An exposed valine, flanked on its helix by acidic side chains, marks the site addressed here on the target, a colicin D immunity protein domain-containing protein. The binder is an antibody Fv with a heavy and a light chain.

Target sequence: MFEKIMNYIKEFLEDTPKDIYEFSIILEDALVDDYDEMHNEQPKATEILADETPDICASAEPGMKPDEIEDFKRKLKIEYDKAMKAVV

Starting antibody: VH: QVQLVQSGAEVKKPGSSVKVSCKASGYRFKYKTISWVRQAPGQGLEYLGIIFPKYGDTNYNEKFKGRVTITADKSTSTAYMELSSLRSEDTAVYYCARGQSSSRSKGLSFDVWGQGTMVTVSS VL: DVVMTQSPLSLPVTLGQPASISCRSSQSVVNSNGVTYLYWFQQRPGQSPRRLIYKSLNPDSGVPDRFSGSGSGTDFTLKISRVEAEDVGVYYCMQSLTSPPTFGQGTKLEIK

This is the structural model for those sequences.
């Protein structure tokens, strides 16, 4: 589960769709509903990822402008990179 | 799996209060809303109010404001609904239902429901 | 409050035939961001409600393909392409754009 979610974020960061709203819903729900499974696999990395990332996802709206999308990506990349450093 | 399990049926006298519990499991309780909805016998669904467990803030249907109190205990992943000054027309099945994050307009989605708690108010 | 009006209120259907349930809102349930806050729920006899369709068009996980939502603005439809015995129950639409969220009266689907 943890690897699946990290790959989903990585793919998004590498090839971002024009509308990020659906991605934000899917990622937020996964970090809430699949947390226990992710935590069992990667305890520290999951705690780091799931701390700020749900709120970042919740800020997304349909039809965001390019600069708003880049700001979203920048915040998400920071959390992705922090989580990757804690993988065991 | 995501579950909401409610407390058992209650029989109450008019003028008393009832407190129904809703224990959540299978997800991070504080990050999703819990709402309360009731259904009188043979009737439709009626919204009572919502709690945002992360911050503890609430919003109530104005019809019930002053009589309904919704709380949450994050340490037990349990939400509570208390209805005071009970009347016979408060006889209903009371449901808890899960929503989305409070920081989005999508917080009132009711994607998971508890099994319901019958509250009977009779003299 | 936003009034949600369902039609019909009683819907007897022959097994294997299509069914269609209408829901009309007293005002738009589409937000300025383009999201439609219209939902469909199924309540089987003796059970709690189950969400079928969220945000007008989107089936929930595990909902059979025979269920579909459509509509826009104030007029919405739930369709069942081929009714099965397990589809017996009451169907509700709900809006959540304007507080309080409000439900339609319900449509009772029965097998004739």

All structures and outcomes here are computed predictions of interface quality, with no experiment behind them. Numbering runs sequentially along each chain, and antibody residues are marked heavy or light. Each variant is made from, and compared with, the best design so far, called the parent sequence.

What happens when heavy Gly26Ala/Lys32Gln, in CDR-H1, is combined with light Tyr37Gln, in CDR-L1? Predicted binding is far weaker. In the parent sequence, heavy Lys32 forms salt bridges with target Asp29 and Asp33 and rests against the exposed valine, Val32. Heavy Gly26 and light Tyr37 only graze the target. The variant cannot be placed reliably, so its contacts are unknown. Losing a positive charge beside two aspartates is a plausible cause, although no mutation is tested alone.

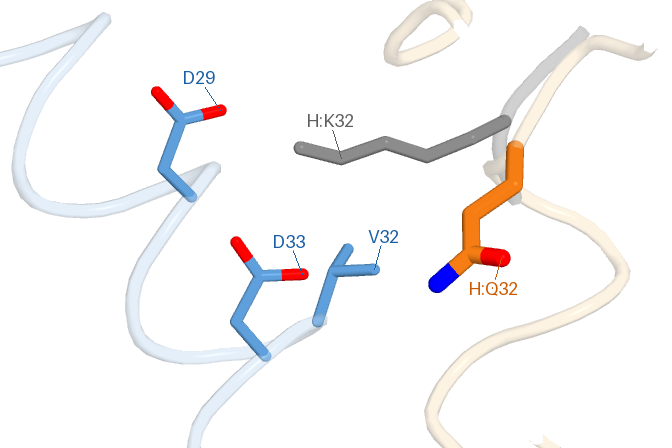
Heavy Lys32Gln is overlaid on the parent pose near target Asp29, Val32 and Asp33, with the old side chain gray, the new one orange and target residues blue. Here and below, any dashes link polar atoms that lie close in one sampled model; only those that persist from model to model count as bonds in the text.

How does the antibody fare with heavy Tyr55Phe/Ser101Gly and light Asn33Asp? The modelled interface deteriorates sharply, and no dependable binding arrangement emerges. Beforehand, heavy Ser101 in CDR-H3 hydrogen-bonds to target Glu28, light Asn33 in CDR-L1 lies against target Pro62, and heavy Tyr55 in CDR-H2 makes only marginal contact. Glycine removes a hydroxyl and may loosen the loop, while aspartate brings negative charge toward an acidic surface. Either could contribute.

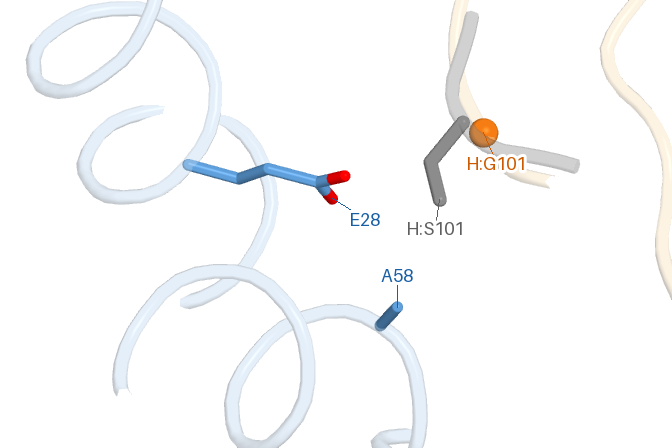
Heavy Ser101Gly is overlaid on the parent pose beside target Glu28 and Ala58.

What follows from heavy Arg98Gln together with light Asn33Gln/Lys55Leu? Predicted affinity falls. In the parent sequence, heavy Arg98 in CDR-H3 pairs with target Asp33, light Asn33 meets target Pro62, and light Lys55 in CDR-L2 brushes target Tyr21 and Ile25. The variant's placement is too uncertain to describe. It gives up two positive charges, which probably suits this acidic site poorly, but the effects of the three mutations cannot be separated.

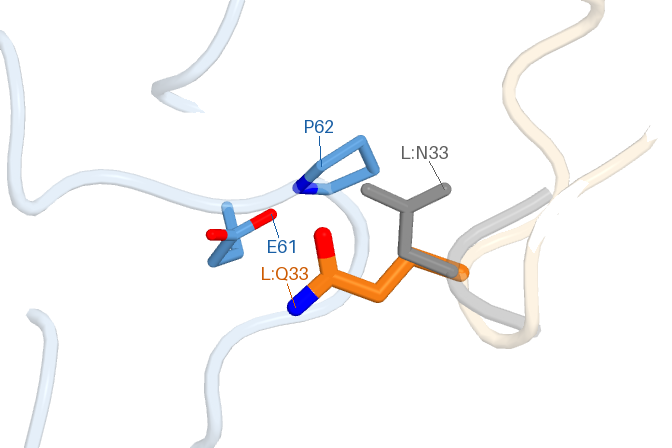
Light Asn33Gln is overlaid on the parent pose next to target Glu61 and Pro62.

What does heavy Tyr31Phe, in CDR-H1, do by itself? Predicted binding is about the same, and the starting antibody remains the parent sequence. Either ring sits against target Val32 and Pro54, suggesting that this nonpolar patch has little need for the hydroxyl. Elsewhere, heavy Arg104 in CDR-H3 loses its packing against target Ala58 at no evident overall cost.

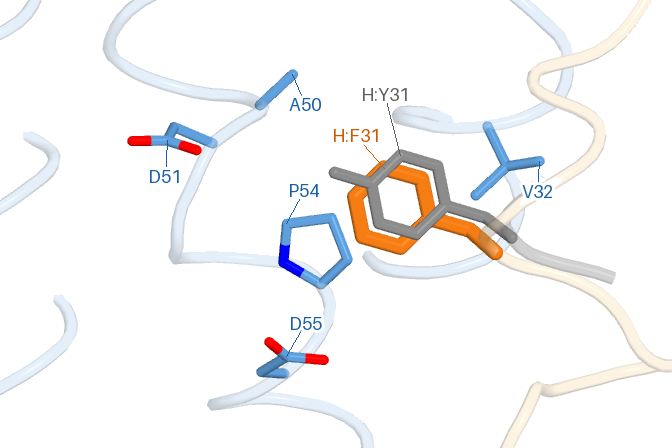
Heavy Tyr31Phe is shown with target Val32, Ala50, Asp51, Pro54 and Asp55.

And what of heavy Tyr55Ser, in CDR-H2? The modelled interface improves, and this variant becomes the parent sequence. The tyrosine only skims target Asp55, and the serine makes no consistent contact at all. Removing a bulky, little-used ring might help the loop settle, but the contacts do not explain the gain.

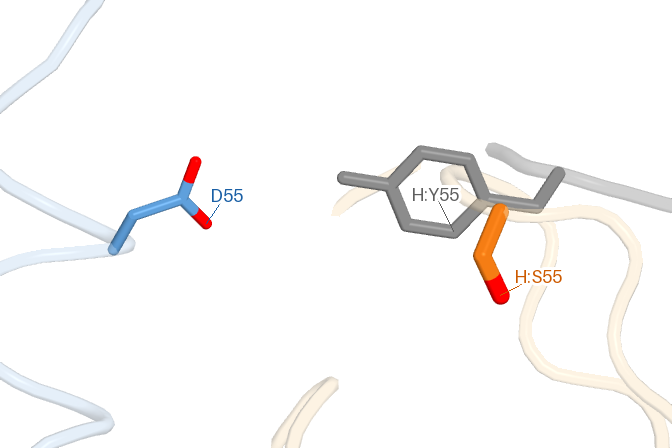
Heavy Tyr55Ser is shown near target Asp55.

How does heavy Tyr31Phe/Thr33Ser/Lys106Arg, spanning CDR-H1 and CDR-H3, compare? Predicted affinity rises, and all three mutations are carried forward. Heavy Lys106 reaches target Ile25 and Glu28 in the starting antibody but has no lasting contact in the parent sequence. Arginine there forms a salt bridge with Glu28, leans on Ile25, and hydrogen-bonds to target Ser24 and the Cys57 backbone, as its broad guanidinium group allows. Nearby, heavy Ser103 gains a hydrogen bond to the target Ala58 backbone, and heavy Ser105 engages target Tyr21.

Heavy Phe31 keeps the ring contacts but lacks the hydrogen bond that tyrosine makes to the target Asp51 backbone in this parent. Heavy position 33 stays off the target throughout. The arginine makes the most visible difference, yet this variant cannot assign it the credit.

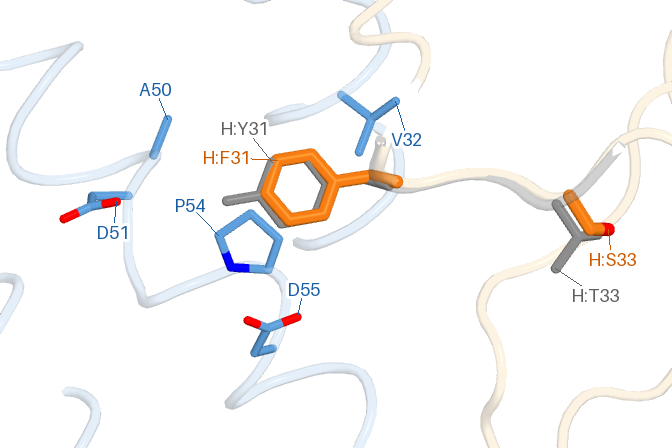
Heavy Tyr31Phe/Thr33Ser is shown with target Val32, Ala50, Asp51, Pro54 and Asp55.

What is the effect of the framework mutation light Tyr54Arg? Predicted affinity holds level, and the mutation is not kept. The tyrosine has no regular partner on the target, whereas arginine forms a salt bridge with target Glu22. An ion pair at the rim of an interface may do little more than repay the cost of displacing water.

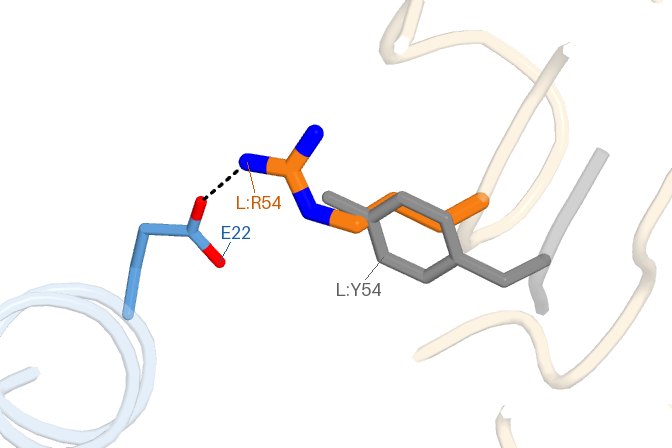
Light Tyr54Arg is shown with target Glu22.

What if heavy Arg106Lys puts lysine back in CDR-H3? Predicted binding is essentially unchanged, so the parent sequence retains arginine. The lysine holds none of the arginine's contacts, and the recent gains at heavy Ser103 and Ser105 vanish. However, heavy Arg104 picks up contacts with target Ser24 and Ile25, apparently compensating. This suggests that the two arginines overlap in role, and that heavy Arg106 alone does not account for the earlier improvement.

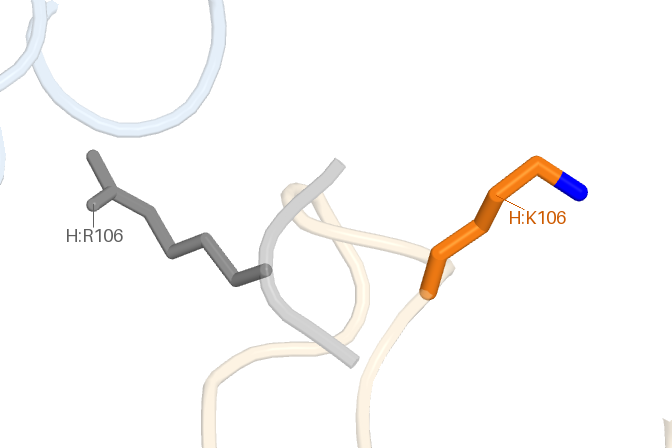
Heavy Arg106Lys is shown with the parent antibody overlaid on the variant's pose and no target residue near enough to draw.

Where does heavy Ser101His, also in CDR-H3, leave the design? Predicted binding is stronger, and histidine joins the parent sequence. Serine hydrogen-bonds to target Glu28, while histidine instead bonds to target Asp55 and nestles against target Ala58. Its compact ring offers both a polar group and a packing surface, which seems to outweigh the loss of the bond from heavy Ser103 to the Ala58 backbone.

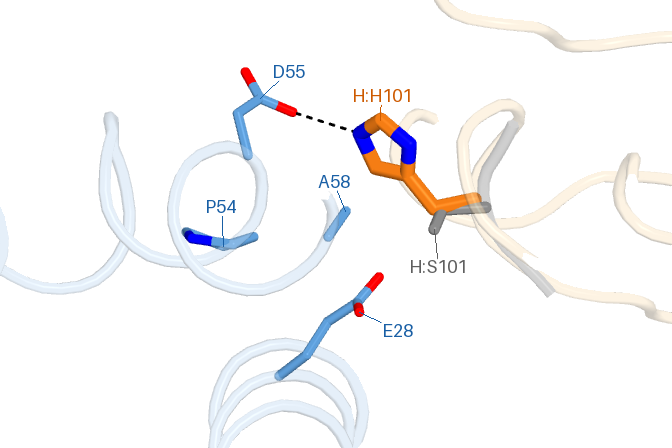
Heavy Ser101His is shown among target Glu28, Pro54, Asp55 and Ala58.

How does the interface respond to heavy Arg28Leu, in CDR-H1? Predicted affinity falls steeply. The arginine lies along target Val32 and Tyr35, shares a main-chain hydrogen bond with Val32, and also bonds to the target Ala50 backbone. With leucine, the antibody has no trustworthy placement. Leucine could in principle keep the main-chain bond, so the likelier loss is arginine's reach, polar tip or charge.

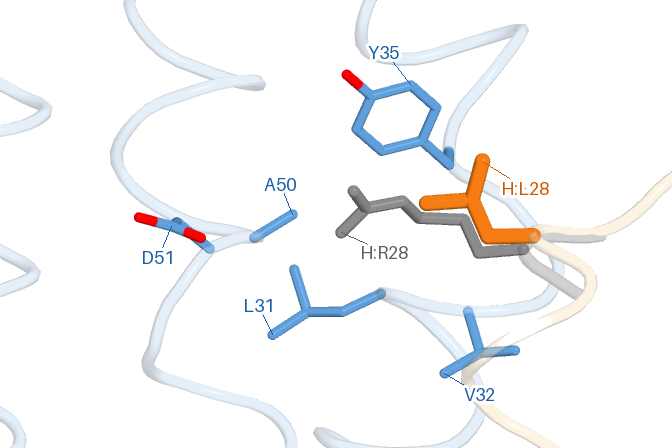
Heavy Arg28Leu is overlaid on the parent pose with target Leu31, Val32, Tyr35, Ala50 and Asp51.

What comes of heavy Phe31Tyr/Arg104Pro/Ser105Val? The modelled interface deteriorates. In the parent sequence, heavy Arg104 forms a salt bridge with target Glu28, hydrogen-bonds to target Ser24 and Cys57, and presses against target Ile25 and Ala58. Proline keeps none of this and may also reshape the loop. Heavy Tyr31 regains its bond to the target Asp51 backbone, and heavy position 105 has no stable contact before or after. Losing the arginine is the likeliest cause, perhaps cushioned by new hydrogen bonds from heavy Gln100 and His101 to target Glu28.

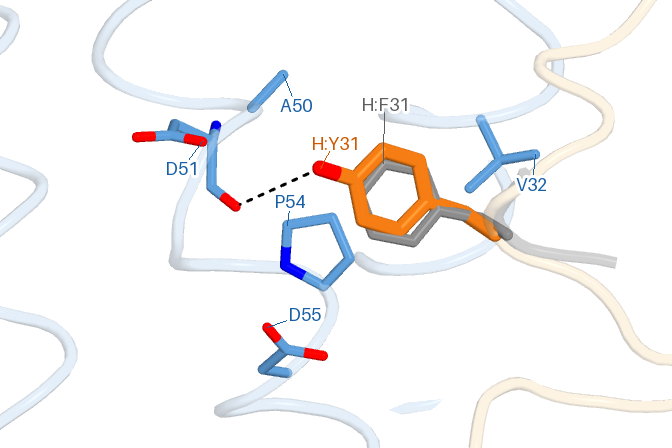
Heavy Phe31Tyr is shown with target Val32, Ala50, Asp51, Pro54 and Asp55.

What does light Val35Leu, in CDR-L1, do? Predicted affinity rises, and the variant takes over as the parent sequence. Valine touches target Pro62, and leucine keeps that contact while extending to target Tyr21. One extra carbon appears to let the side chain span the nonpolar faces of both rings.

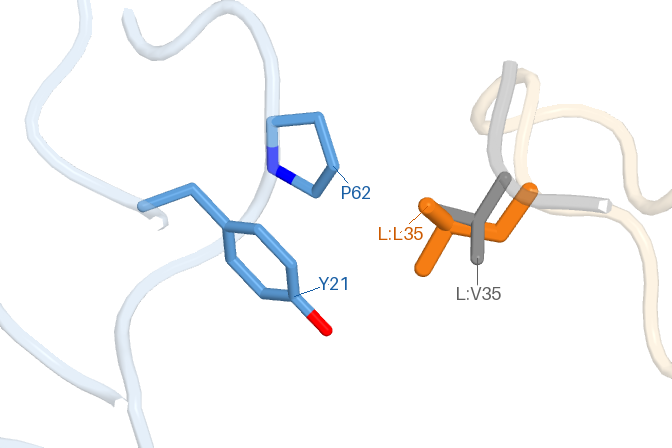
Light Val35Leu is shown with target Tyr21 and Pro62.

How does heavy His101Tyr fare? Predicted binding is much weaker. Tyrosine still hydrogen-bonds to target Asp55 and meets target Ala58, and it adds packing against target Glu28 and Asp55. Elsewhere, heavy Arg28 gains packing with target Ala50, while heavy Tyr27, Ser103 and Arg104 lose theirs with target Asp33, Ala58 and Ser24, respectively. The larger ring may push its neighbours out of place, although the contacts only partly explain so large a drop.

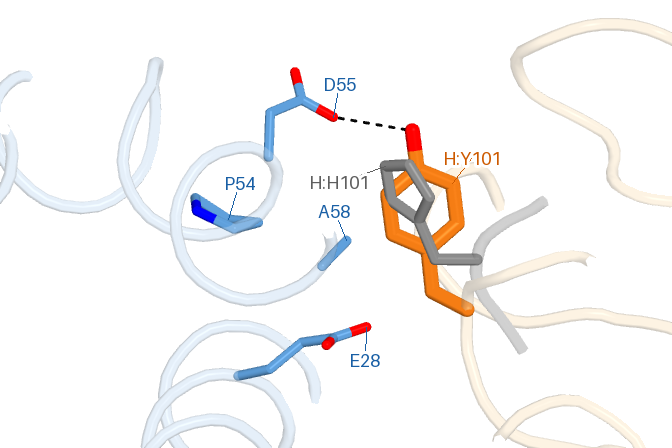
Heavy His101Tyr is shown among target Glu28, Pro54, Asp55 and Ala58.

What happens with heavy Arg28Val/Phe31Glu/Arg104Phe? The modelled interface deteriorates severely, leaving the antibody's position unresolved. The variant removes the arginine lying along target Val32 and Tyr35, the ring covering target Val32 and Pro54, and the arginine paired with target Glu28. It also adds a negative charge facing an acidic site. Any of these could hurt, and their shares are unknown.

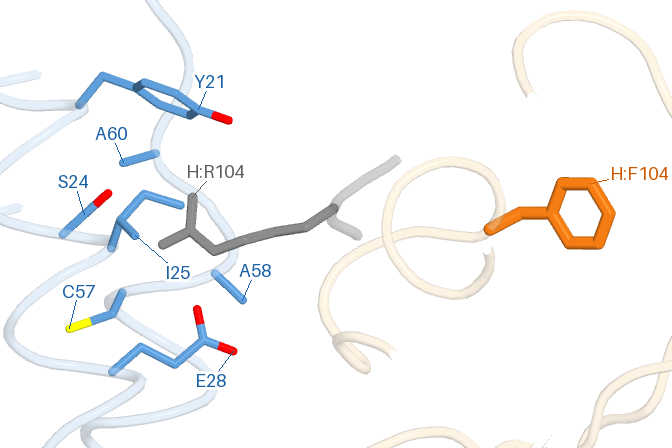
Heavy Arg104Phe is overlaid on the parent pose with target Tyr21, Ser24, Ile25, Glu28, Cys57, Ala58 and Ala60.

What is the result of heavy Phe31Leu? Predicted affinity falls a long way. Phenylalanine covers target Val32 and Pro54, but leucine makes only glancing contact with target Ala50, and the antibody shifts. Heavy His101 and Ser103 lose their packing with target Ala58, and heavy Arg104 loses its bond to the target Ser24 backbone. Since tyrosine and phenylalanine perform alike when swapped alone, the position seems to need a broad aromatic ring, beyond mere hydrophobicity.

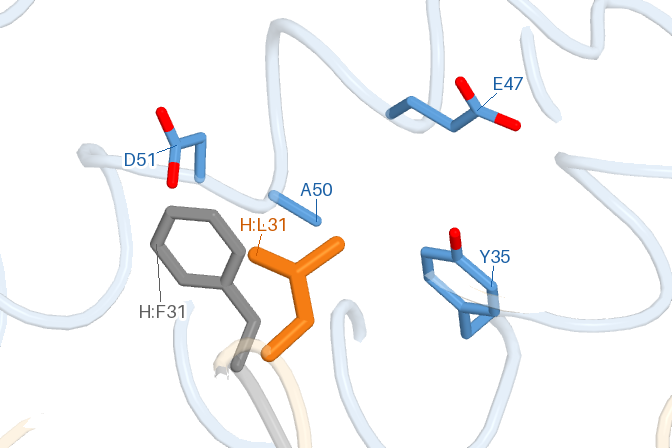
Heavy Phe31Leu is shown with target Tyr35, Glu47, Ala50 and Asp51, the parent antibody overlaid on the variant's pose.

How does heavy Phe31Tyr/Asp57Glu/His101Ser compare with the parent sequence? Predicted binding is far weaker. Heavy Tyr31 preserves the ring contacts, and heavy position 57, in CDR-H2, has no persistent contact with either side chain. Heavy Ser101 returns to target Glu28, giving up target Asp55 and Ala58. Heavy Arg104 lets go of target Ser24, while heavy Ser105 gains contacts with target Tyr21 and Glu61. Losing histidine is a reasonable suspect given its earlier benefit, but the other mutations may contribute.

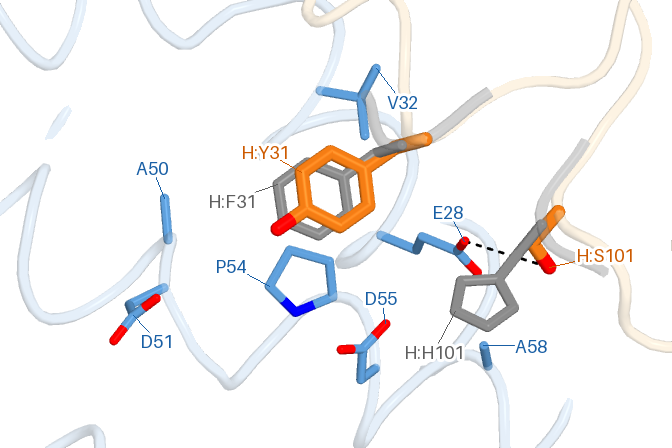
Heavy Phe31Tyr/His101Ser is shown with target Glu28, Val32, Ala50, Asp51, Pro54, Asp55 and Ala58.

The best design overall carries heavy Tyr31Phe/Thr33Ser/Tyr55Ser/Ser101His/Lys106Arg and light Val35Leu. Its predicted binding is far stronger than that of the starting antibody, and its interface is modelled with confidence.

Final antibody: VH: QVQLVQSGAEVKKPGSSVKVSCKASGYRFKFKSISWVRQAPGQGLEYLGIIFPKSGDTNYNEKFKGRVTITADKSTSTAYMELSSLRSEDTAVYYCARGQHSSRSRGLSFDVWGQGTMVTVSS VL: DVVMTQSPLSLPVTLGQPASISCRSSQSVVNSNGLTYLYWFQQRPGQSPRRLIYKSLNPDSGVPDRFSGSGSGTDFTLKISRVEAEDVGVYYCMQSLTSPPTFGQGTKLEIK

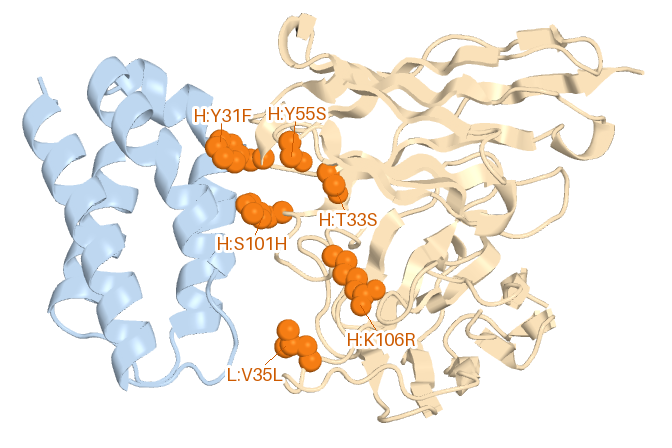
The whole final complex is shown with the target pale blue, the antibody pale orange and the side chains that differ from the start as orange spheres.

Against this target, the predictions favor a binder that surrounds target Val32 and meets the nearby acids with positive charge. Heavy Tyr27, Arg28, Phe31 and Lys32 enclose the valine, and single mutations support a long, basic arginine at heavy 28 and an aromatic ring at heavy 31. Heavy Lys32, Lys54, Arg98 and Arg104 pair with target Asp29, Asp55, Asp33 and Glu28, respectively, although none of the four is tested alone. Histidine is preferred over serine or tyrosine at heavy 101, leucine over valine at light 35, and serine over tyrosine at heavy 55. Heavy 106 accepts arginine or lysine.

The predictions argue against stripping basic residues from the interface, placing leucine at heavy 28 or 31, or enlarging heavy 101 to tyrosine. They also give little reward for an added salt bridge to target Glu22, so a new contact need not mean stronger predicted binding.